Mutating a minibinder against a plant glutathione peroxidase

The starting design is a 66-residue minibinder with three helices, modelled against a glutathione peroxidase from Euphyllophyta.

Target sequence: MASQSSQTSVYDFTVKDARGKDVDLSIYKGKVLLIVNVASECGLTDSNYTELSQLYEKYKDQGFEILAFPCNQFGAQEPGNNEQILEFACTRFKAEYPIFDKIDVNGDNASPLYKFLKSGNWGLYAGDIQWNFSKYLINKDGQVARRYYPTTSPLSLEISEINAEK

Starting binder: QSPLKRDPAAYRRTVRAIERELQYIRENGTPEDVRELATFGAYMLEMADPEAGEKFAAQIEEVASQ

The two are predicted to dock like this:
Amino acid sequence: MASQSSQTSVYDFTVKDARGKDVDLSIYKGKVLLIVNVASECGLTDSNYTELSQLYEKYKDQGFEILAFPCNQFGAQEPGNNEQILEFACTRFKAEYPIFDKIDVNGDNASPLYKFLKSGNWGLYAGDIQWNFSKYLINKDGQVARRYYPTTSPLSLEISEINAEK
Amino acid sequence: QSPLKRDPAAYRRTVRAIERELQYIRENGTPEDVRELATFGAYMLEMADPEAGEKFAAQIEEVASQ
């Protein structure tokens, strides 16, 4: 009865880290994941990066990981290269979670990971990524559990979803 | 200086996403969903037109209170 696609969870994808090295996302199996497209020059940048670091510190030892993907598609607000992006996030906001290679999240050249993230959603957040700092919460089976708006505070997101998945 | 003036395609995508979410919230939304959409929509629309952002937030709250 049920059919399977070749791309059924986030763990089926490989992405590039900031140095261009392949990272198989199956290394995150069993964790709750927050996948966020980020930008260094957005009005939401300081609050989101600050709160993402606080969120990570609170939950990193409880099977939680943040996967951040720089993206320049919204207002051209991520113009830097990977080294500049990492330096900004790590030195200014103490980002200790992975920040990956810059990608597209919308359009024909969108990352296959983001095409997957968008394909299973309908209802509140069907369709394309809307702006910088859009958030996807991923359950332990690698499926999208929830999507959150860019303006949703990272510290407010999560408590019932993260706790339920643990 | 509005980032939406630098990227008209991003503005149009944002408006369409907001319209889709509004349609959904009329049938399925919780009070929290309403607040989140109002906050997001107001933020995006105020970048181009502060009056439009305020009208949008009020419209969403009215729909969710029904």
């Amino acid at each position: 009865m049920a059919s399977q696609s070749s791309q059924t969870s986030v763990y089926d994808f490989t992405v590039k880290d900031a140095r261009g090295k392949d990272v198989d996302l199956s290394i995150y199996k069993g964790k709750v994941l927050l996948i966020v497209n980020v930008a260094s020059e957005c009005g939401l940048t300081d609050s989101n990066y600050t709160e993402l670091s606080q969120l990570y510190e609170k939950y990193k030892d409880q099977g939680f990981e943040i996967l951040a993907f720089p993206c320049n598609q919204f207002g051209a607000q991520e113009p830097g290269n990977n080294e500049q992006i990492l330096e900004f996030a790590c030195t200014r906001f103490k980002a200790e979670y992975p920040i990956f290679d810059k990608i597209d999240v919308n359009g024909d050249n969108a990352s296959p990971l983001y095409k997957f993230l968008k394909s299973g959603n309908w209802g509140l957040y069907a369709g394309d990524i809307q702006w910088n700092f859009s958030k996807y919460l991923i359950n332990k089976d690698g499926q999208v559990a929830r999507r959150y708006y860019p303006t949703t505070s990272p510290l407010s997101l999560e408590i019932s979803e993260i706790n339920a998945e643990k | 200086q509005s980032p939406l003036k630098r990227d008209p395609a991003a503005y149009r995508r944002t408006v369409r996403a907001i319209e889709r979410e509004l349609q959904y919230i009329r049938e399925n939304g919780t009070p929290e969903d309403v607040r989140e959409l109002a906050t997001f929509g107001a933020y995006m629309l105020e970048m181009a037109d502060p009056e439009a952002g305020e009208k949008f937030a009020a419209q969403i709250e009215e729909v969710a209170s029904q």

Most of the interface comes from the binder's helix 2. Its Phe40 lies against target Gln130, Trp131, Tyr149 and Pro150, its Met44 and Met47 rest on Trp131, and its Glu36 hydrogen-bonds to Thr152. From helix 1, Glu21 and Tyr24 reach the target loop running from Gly123 to Tyr125. The structures and binding effects described here, however plausible, are computed rather than measured.

1. How does valine 63 to isoleucine compare with the starting design? It probably binds about as well. Neither side chain at this helix 3 position holds a contact with the target, and the extra carbon makes no evident difference here. Val63 stays.

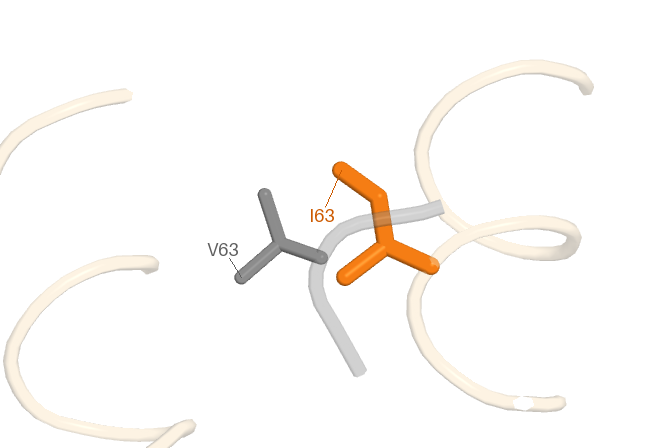
Valine 63 to isoleucine, with the old side chain gray and the new one orange; target residues, blue in these close-ups, are too distant to appear here. Only one of the repeated predictions is pictured each time, with dashes for its possible hydrogen bonds; the discussion ignores those that don't recur across predictions.

2. Should I expect phenylalanine 40 to isoleucine to leave binding intact, or change it? Expect a large change for the worse. Phe40 touches target Gln130, Trp131, Tyr149 and Pro150, with a backbone hydrogen bond to Thr151. The variant cannot be placed reliably on the target. A smaller, branched side chain presumably cannot replace a flat ring among these aromatic and proline surfaces. Phe40 stays.

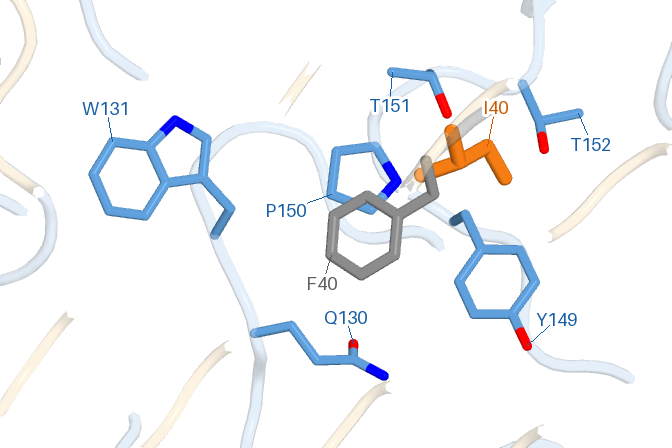
Phenylalanine 40 to isoleucine, overlaid on the earlier pose, with target Gln130, Trp131, Tyr149, Pro150 and Thr151.

3. If proline 3 to serine went into the binder, would the complex be more or less stable? It is predicted to be about equally stable. Pro3, in the binder's opening loop, only grazes target Trp131, and serine makes no lasting contact, so there seems little to lose. Pro3 is retained.

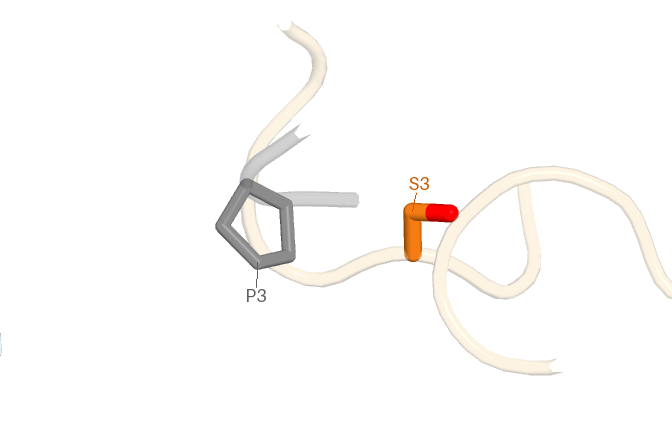
Proline 3 to serine, with the old binder overlaid on the new pose and no target residue near enough to show.

4. What happens to predicted affinity with valine 34 to leucine? It rises. Neither residue at this helix 2 position holds a target contact. Elsewhere, binder Pro3 gains contact with target Gly75, binder Glu21 stops leaning on Tyr149, and binder Glu32 comes near the like-charged Glu158. These mixed changes do not explain the gain, though leucine generally suits a helix better than valine. This variant becomes the best design so far.

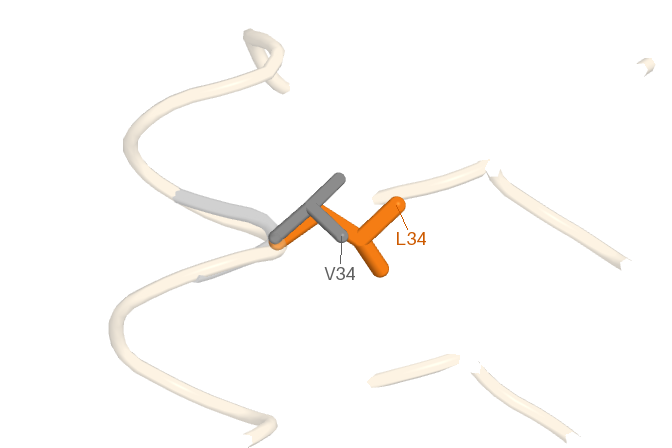
Valine 34 to leucine, with no target residue close enough to draw.

5. Would glutamate 21 to valine count as an affinity-maturing mutation? No, predicted affinity stays flat. Glu21, in helix 1, lies against target Tyr125 and hydrogen-bonds to its backbone and to Tyr149, whereas valine just brushes Leu124. The binder shifts, losing its Pro3 and Tyr24 contacts. In exchange, its Glu32 forms a salt bridge with target Arg146, its Leu37 meets Leu124, and its Tyr43 hydrogen-bonds to Trp131, which may offset the losses. Glu21 stays.

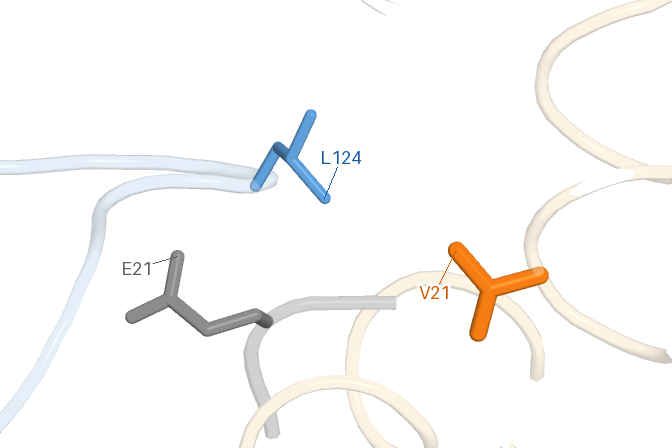
Glutamate 21 to valine near target Leu124, with the old binder overlaid on the new pose.

6. How does valine 63 to isoleucine compare with the best design so far, which now carries Leu34? It probably outperforms it. Position 63 still makes no lasting target contact, but binder Glu32 no longer sits close to target Glu158. Relief of that repulsion might explain why a previously neutral mutation now helps. Ile63 is carried forward.

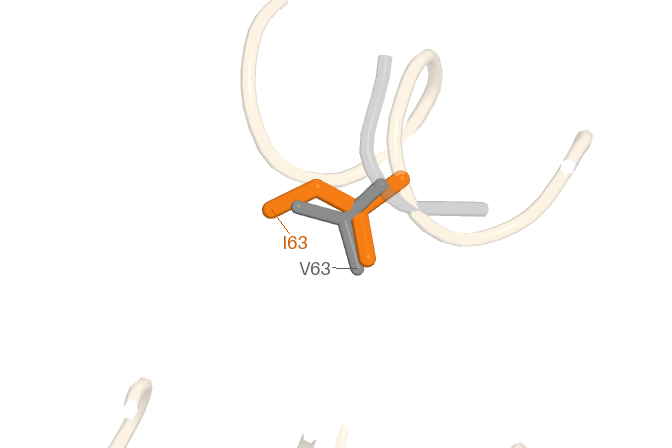
Valine 63 to isoleucine, with no target residue within drawing range.

7. Should I expect tyrosine 24 to arginine to preserve binding, or alter it? The prediction is much weaker binding. Tyr24, in helix 1, covers target Gly123 and Leu124. Arginine instead hydrogen-bonds to the backbone of Ala126, and binder Glu21 loses its hold on Tyr125. A long, charged side chain seems a poor partner for this nonpolar patch. Tyr24 stays.

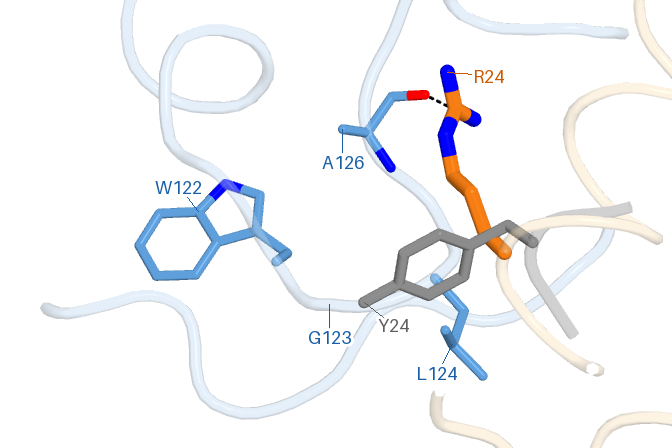
Tyrosine 24 to arginine, with target Trp122, Gly123, Leu124 and Ala126.

8. With glutamate 19 to tyrosine, would the complex be more or less stable? More stable, according to the prediction. Neither side chain at this helix 1 position engages the target, so the effect is presumably indirect. Binder Arg6 gains a salt bridge with target Glu41 and contact with Gly75, while binder Pro3 reaches Gln77. These additions may outweigh the lost contacts of binder Glu21 with Tyr125's backbone and binder Ile25 with Leu124. Tyr19 joins the best design so far.

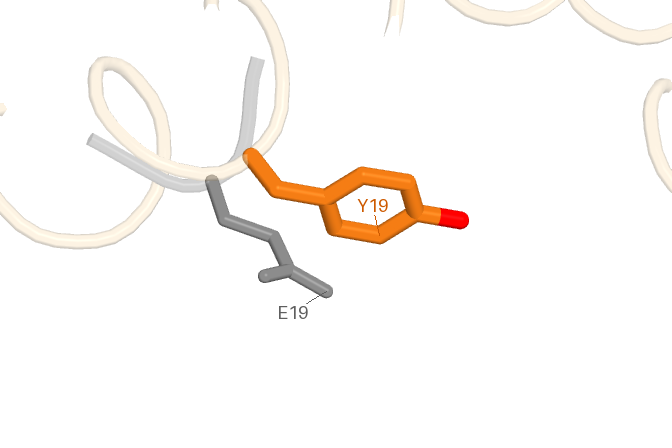
Glutamate 19 to tyrosine, with no target residue near enough to appear.

9. How does predicted affinity respond to glutamate 36 to leucine? It falls sharply. Glu36, in helix 2, rests against target Tyr149 and hydrogen-bonds to Thr152. With leucine, no dependable bound arrangement emerges. Leucine's side chain cannot form that hydrogen bond, which suggests that this spot needs a polar partner. Glu36 stays.

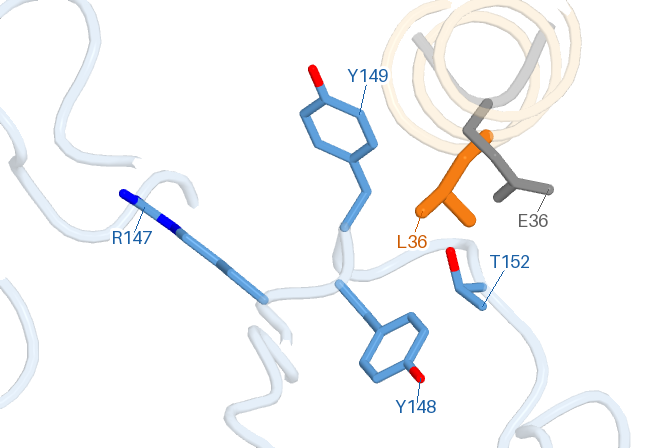
Glutamate 36 to leucine, overlaid on the earlier pose, with target Arg147, Tyr148, Tyr149 and Thr152.

10. Would arginine 20 to lysine mature affinity? No, computed affinity is essentially unchanged. Arg20, in helix 1, lies against target Tyr125. Lysine keeps the positive charge but lets go of the ring, so that contact appears to contribute little. Arg20 is retained.

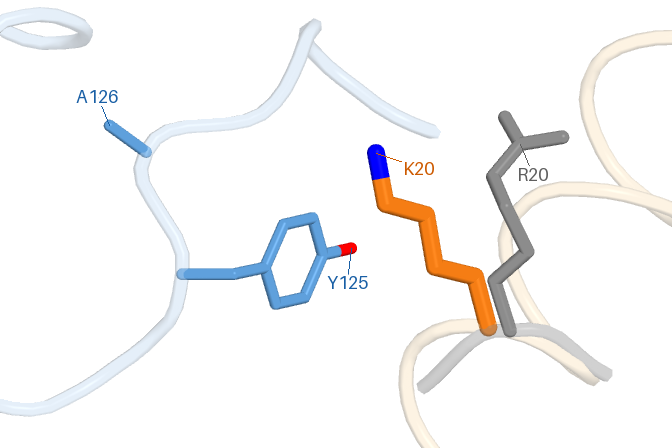
Arginine 20 to lysine, with target Tyr125 and Ala126.

11. How does tyrosine 24 to phenylalanine fare against the best design so far? It probably matches it. Tyr24 now touches only target Leu124, and phenylalanine touches both Leu124 and Gly123. The hydroxyl looks dispensable, but removing it brings no clear gain, and Tyr24 stays.

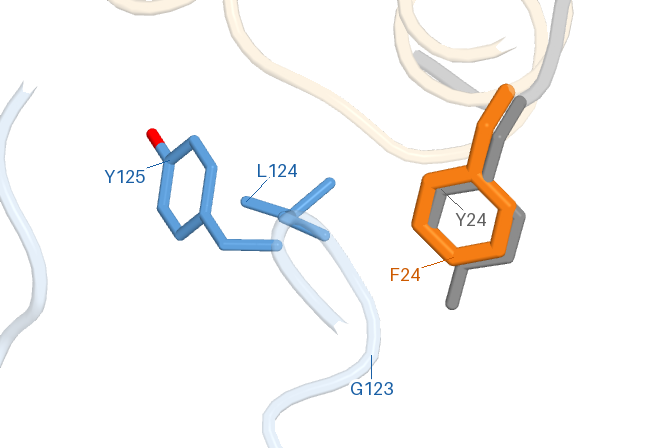
Tyrosine 24 to phenylalanine, with target Gly123, Leu124 and Tyr125.

12. Should I expect arginine 20 to isoleucine to affect binding? Expect it to leave binding intact. Like lysine, isoleucine gives up the contact with target Tyr125, and it also removes the charge. Neither feature seems essential here. Arg20 stays.

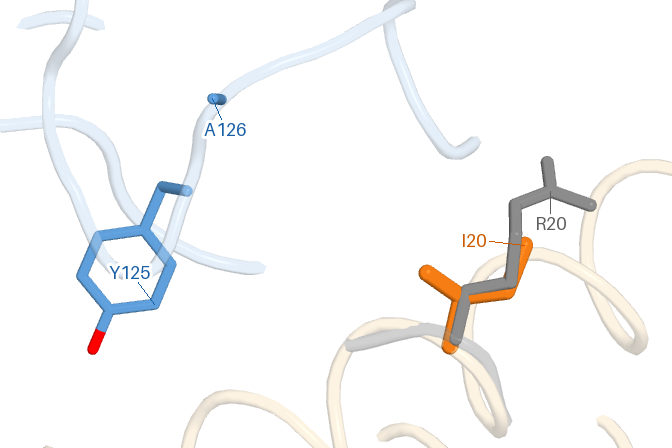
Arginine 20 to isoleucine, with target Tyr125 and Ala126.

13. If alanine 10 to isoleucine were introduced, would the complex gain or lose stability? It is predicted to be far less stable. Ala10, in helix 1, lightly touches target Gln73, Phe74, Gly75 and Trp131, while isoleucine holds none of them. Binder Leu4 gains contact with Trp131, but Pro3 leaves target Gln77 and Arg6 leaves Glu41 and Gly75. Added bulk may dislodge the binder's N-terminal segment. Ala10 stays.

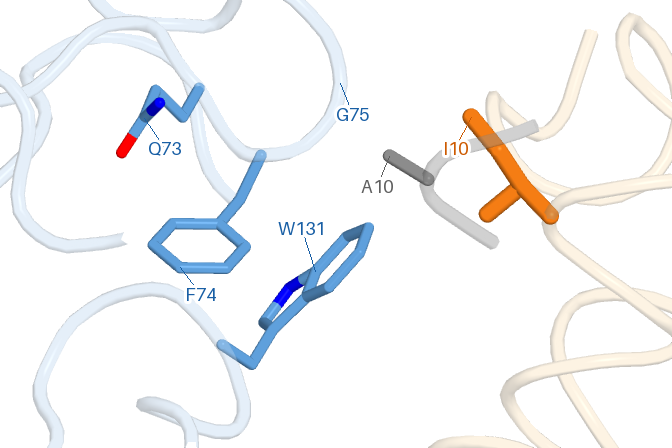
Alanine 10 to isoleucine, with target Gln73, Phe74, Gly75 and Trp131.

14. What does tyrosine 24 to threonine do to predicted affinity? It holds steady. Threonine is much smaller, yet it keeps the contact with target Leu124, plausibly through its methyl group. An aromatic ring appears unnecessary here. Tyr24 is retained.

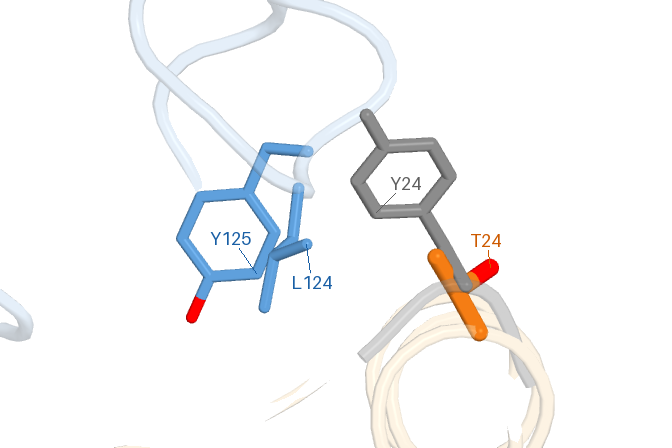
Tyrosine 24 to threonine, with target Leu124 and Tyr125.

15. Is glutamine 23 to methionine an affinity-maturing mutation? No, modelled affinity stays level. Gln23, in helix 1, only skims target Tyr125, and the more hydrophobic methionine finds no lasting contact. The position seems peripheral, and Gln23 stays.

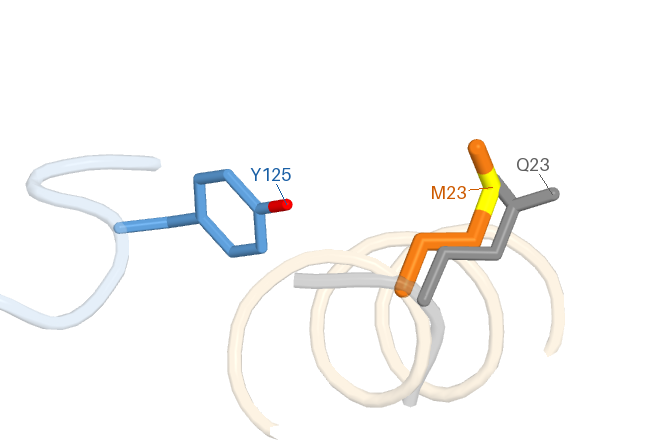
Glutamine 23 to methionine, with target Tyr125.

16. How does alanine 10 to phenylalanine compare with the best design so far? It probably underperforms it. The ring replaces alanine's light touches with firmer contact against target Phe74 and Trp131, but binder Pro3 and Arg6 lose the same contacts as with isoleucine. Bulk again seems to displace the N-terminal segment, and the aromatic contacts may be why the penalty is smaller. Ala10 stays.

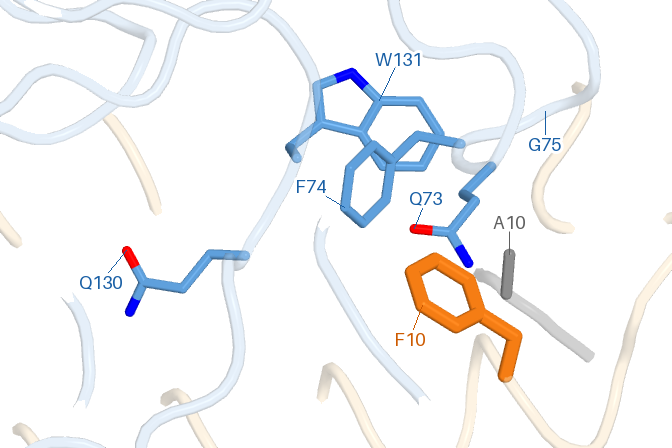
Alanine 10 to phenylalanine, with target Gln73, Phe74, Gly75, Gln130 and Trp131.

17. Should I expect tyrosine 24 to valine to change binding? No, it is predicted to remain much the same. Valine preserves the contact with target Leu124, as phenylalanine and threonine do and arginine does not. A modest nonpolar surface seems sufficient. Tyr24 stays.

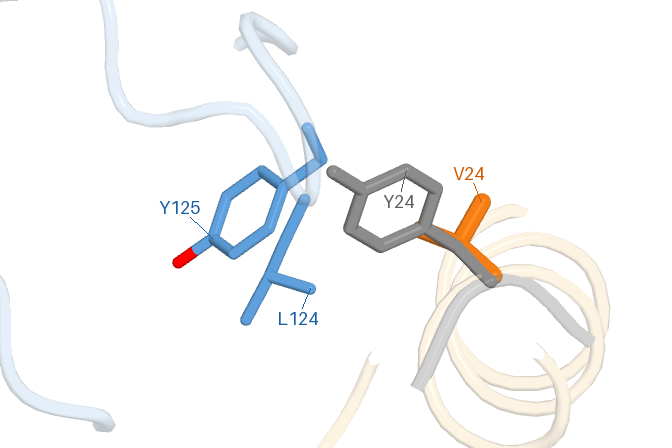
Tyrosine 24 to valine, with target Leu124 and Tyr125.

18. Would tyrosine 43 to phenylalanine make the complex more or less stable? It should be about equally stable in the model. Both rings at this helix 2 position lie against target Leu44 and Thr151, so the hydroxyl appears to add little. Tyr43 is retained.

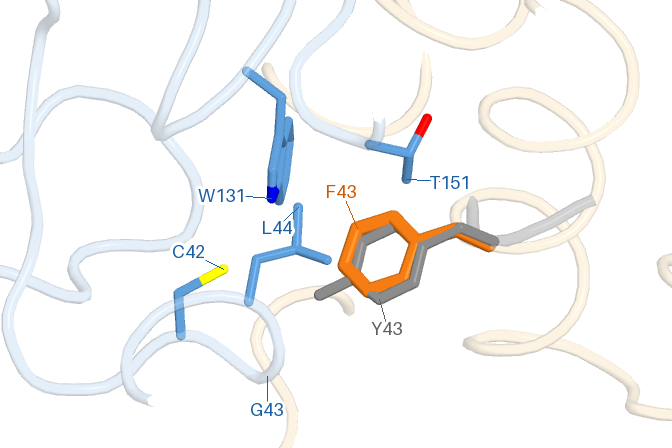
Tyrosine 43 to phenylalanine, with target Cys42, Gly43, Leu44, Trp131 and Thr151.

The best design overall is variant 8, which combines valine 34 to leucine, valine 63 to isoleucine and glutamate 19 to tyrosine. It is predicted to bind far better than the starting design, with a confidently modelled interface, although none of the three new side chains holds a target contact.

Final binder: QSPLKRDPAAYRRTVRAIYRELQYIRENGTPEDLRELATFGAYMLEMADPEAGEKFAAQIEEIASQ

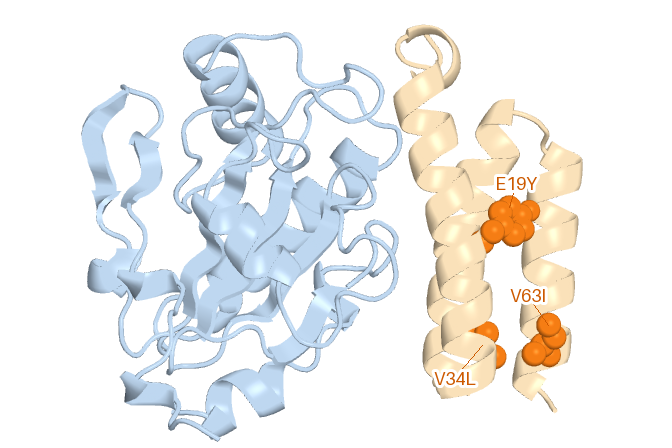
The final complex, with the target pale blue, the binder pale orange and the side chains that differ from the start as orange spheres.

What does this target want from a binder? The predictions favor an aromatic ring at binder position 40, against target Trp131, Tyr149 and Pro150, and a hydrogen-bonding side chain such as glutamate at 36, facing Thr152. Isoleucine at 40 and leucine at 36, the only replacements tried, are both very costly. Either tyrosine or phenylalanine serves at 43. Binder Leu37, Thr39, Met44 and Met47 complete this face, though their importance is untested.

On helix 1, the predictions favor a small residue at 10, apparently so that binder Pro3 and Arg6 can reach the target loop around Gly75 and Arg6 can pair with Glu41. Position 24 does well with an uncharged side chain that touches target Leu124, while 20, 21 and 23 tolerate the replacements tried. Bulk at 10 and arginine at 24 are best avoided. Away from the contact surface, the predictions favor keeping Tyr19, Leu34 and Ile63 together.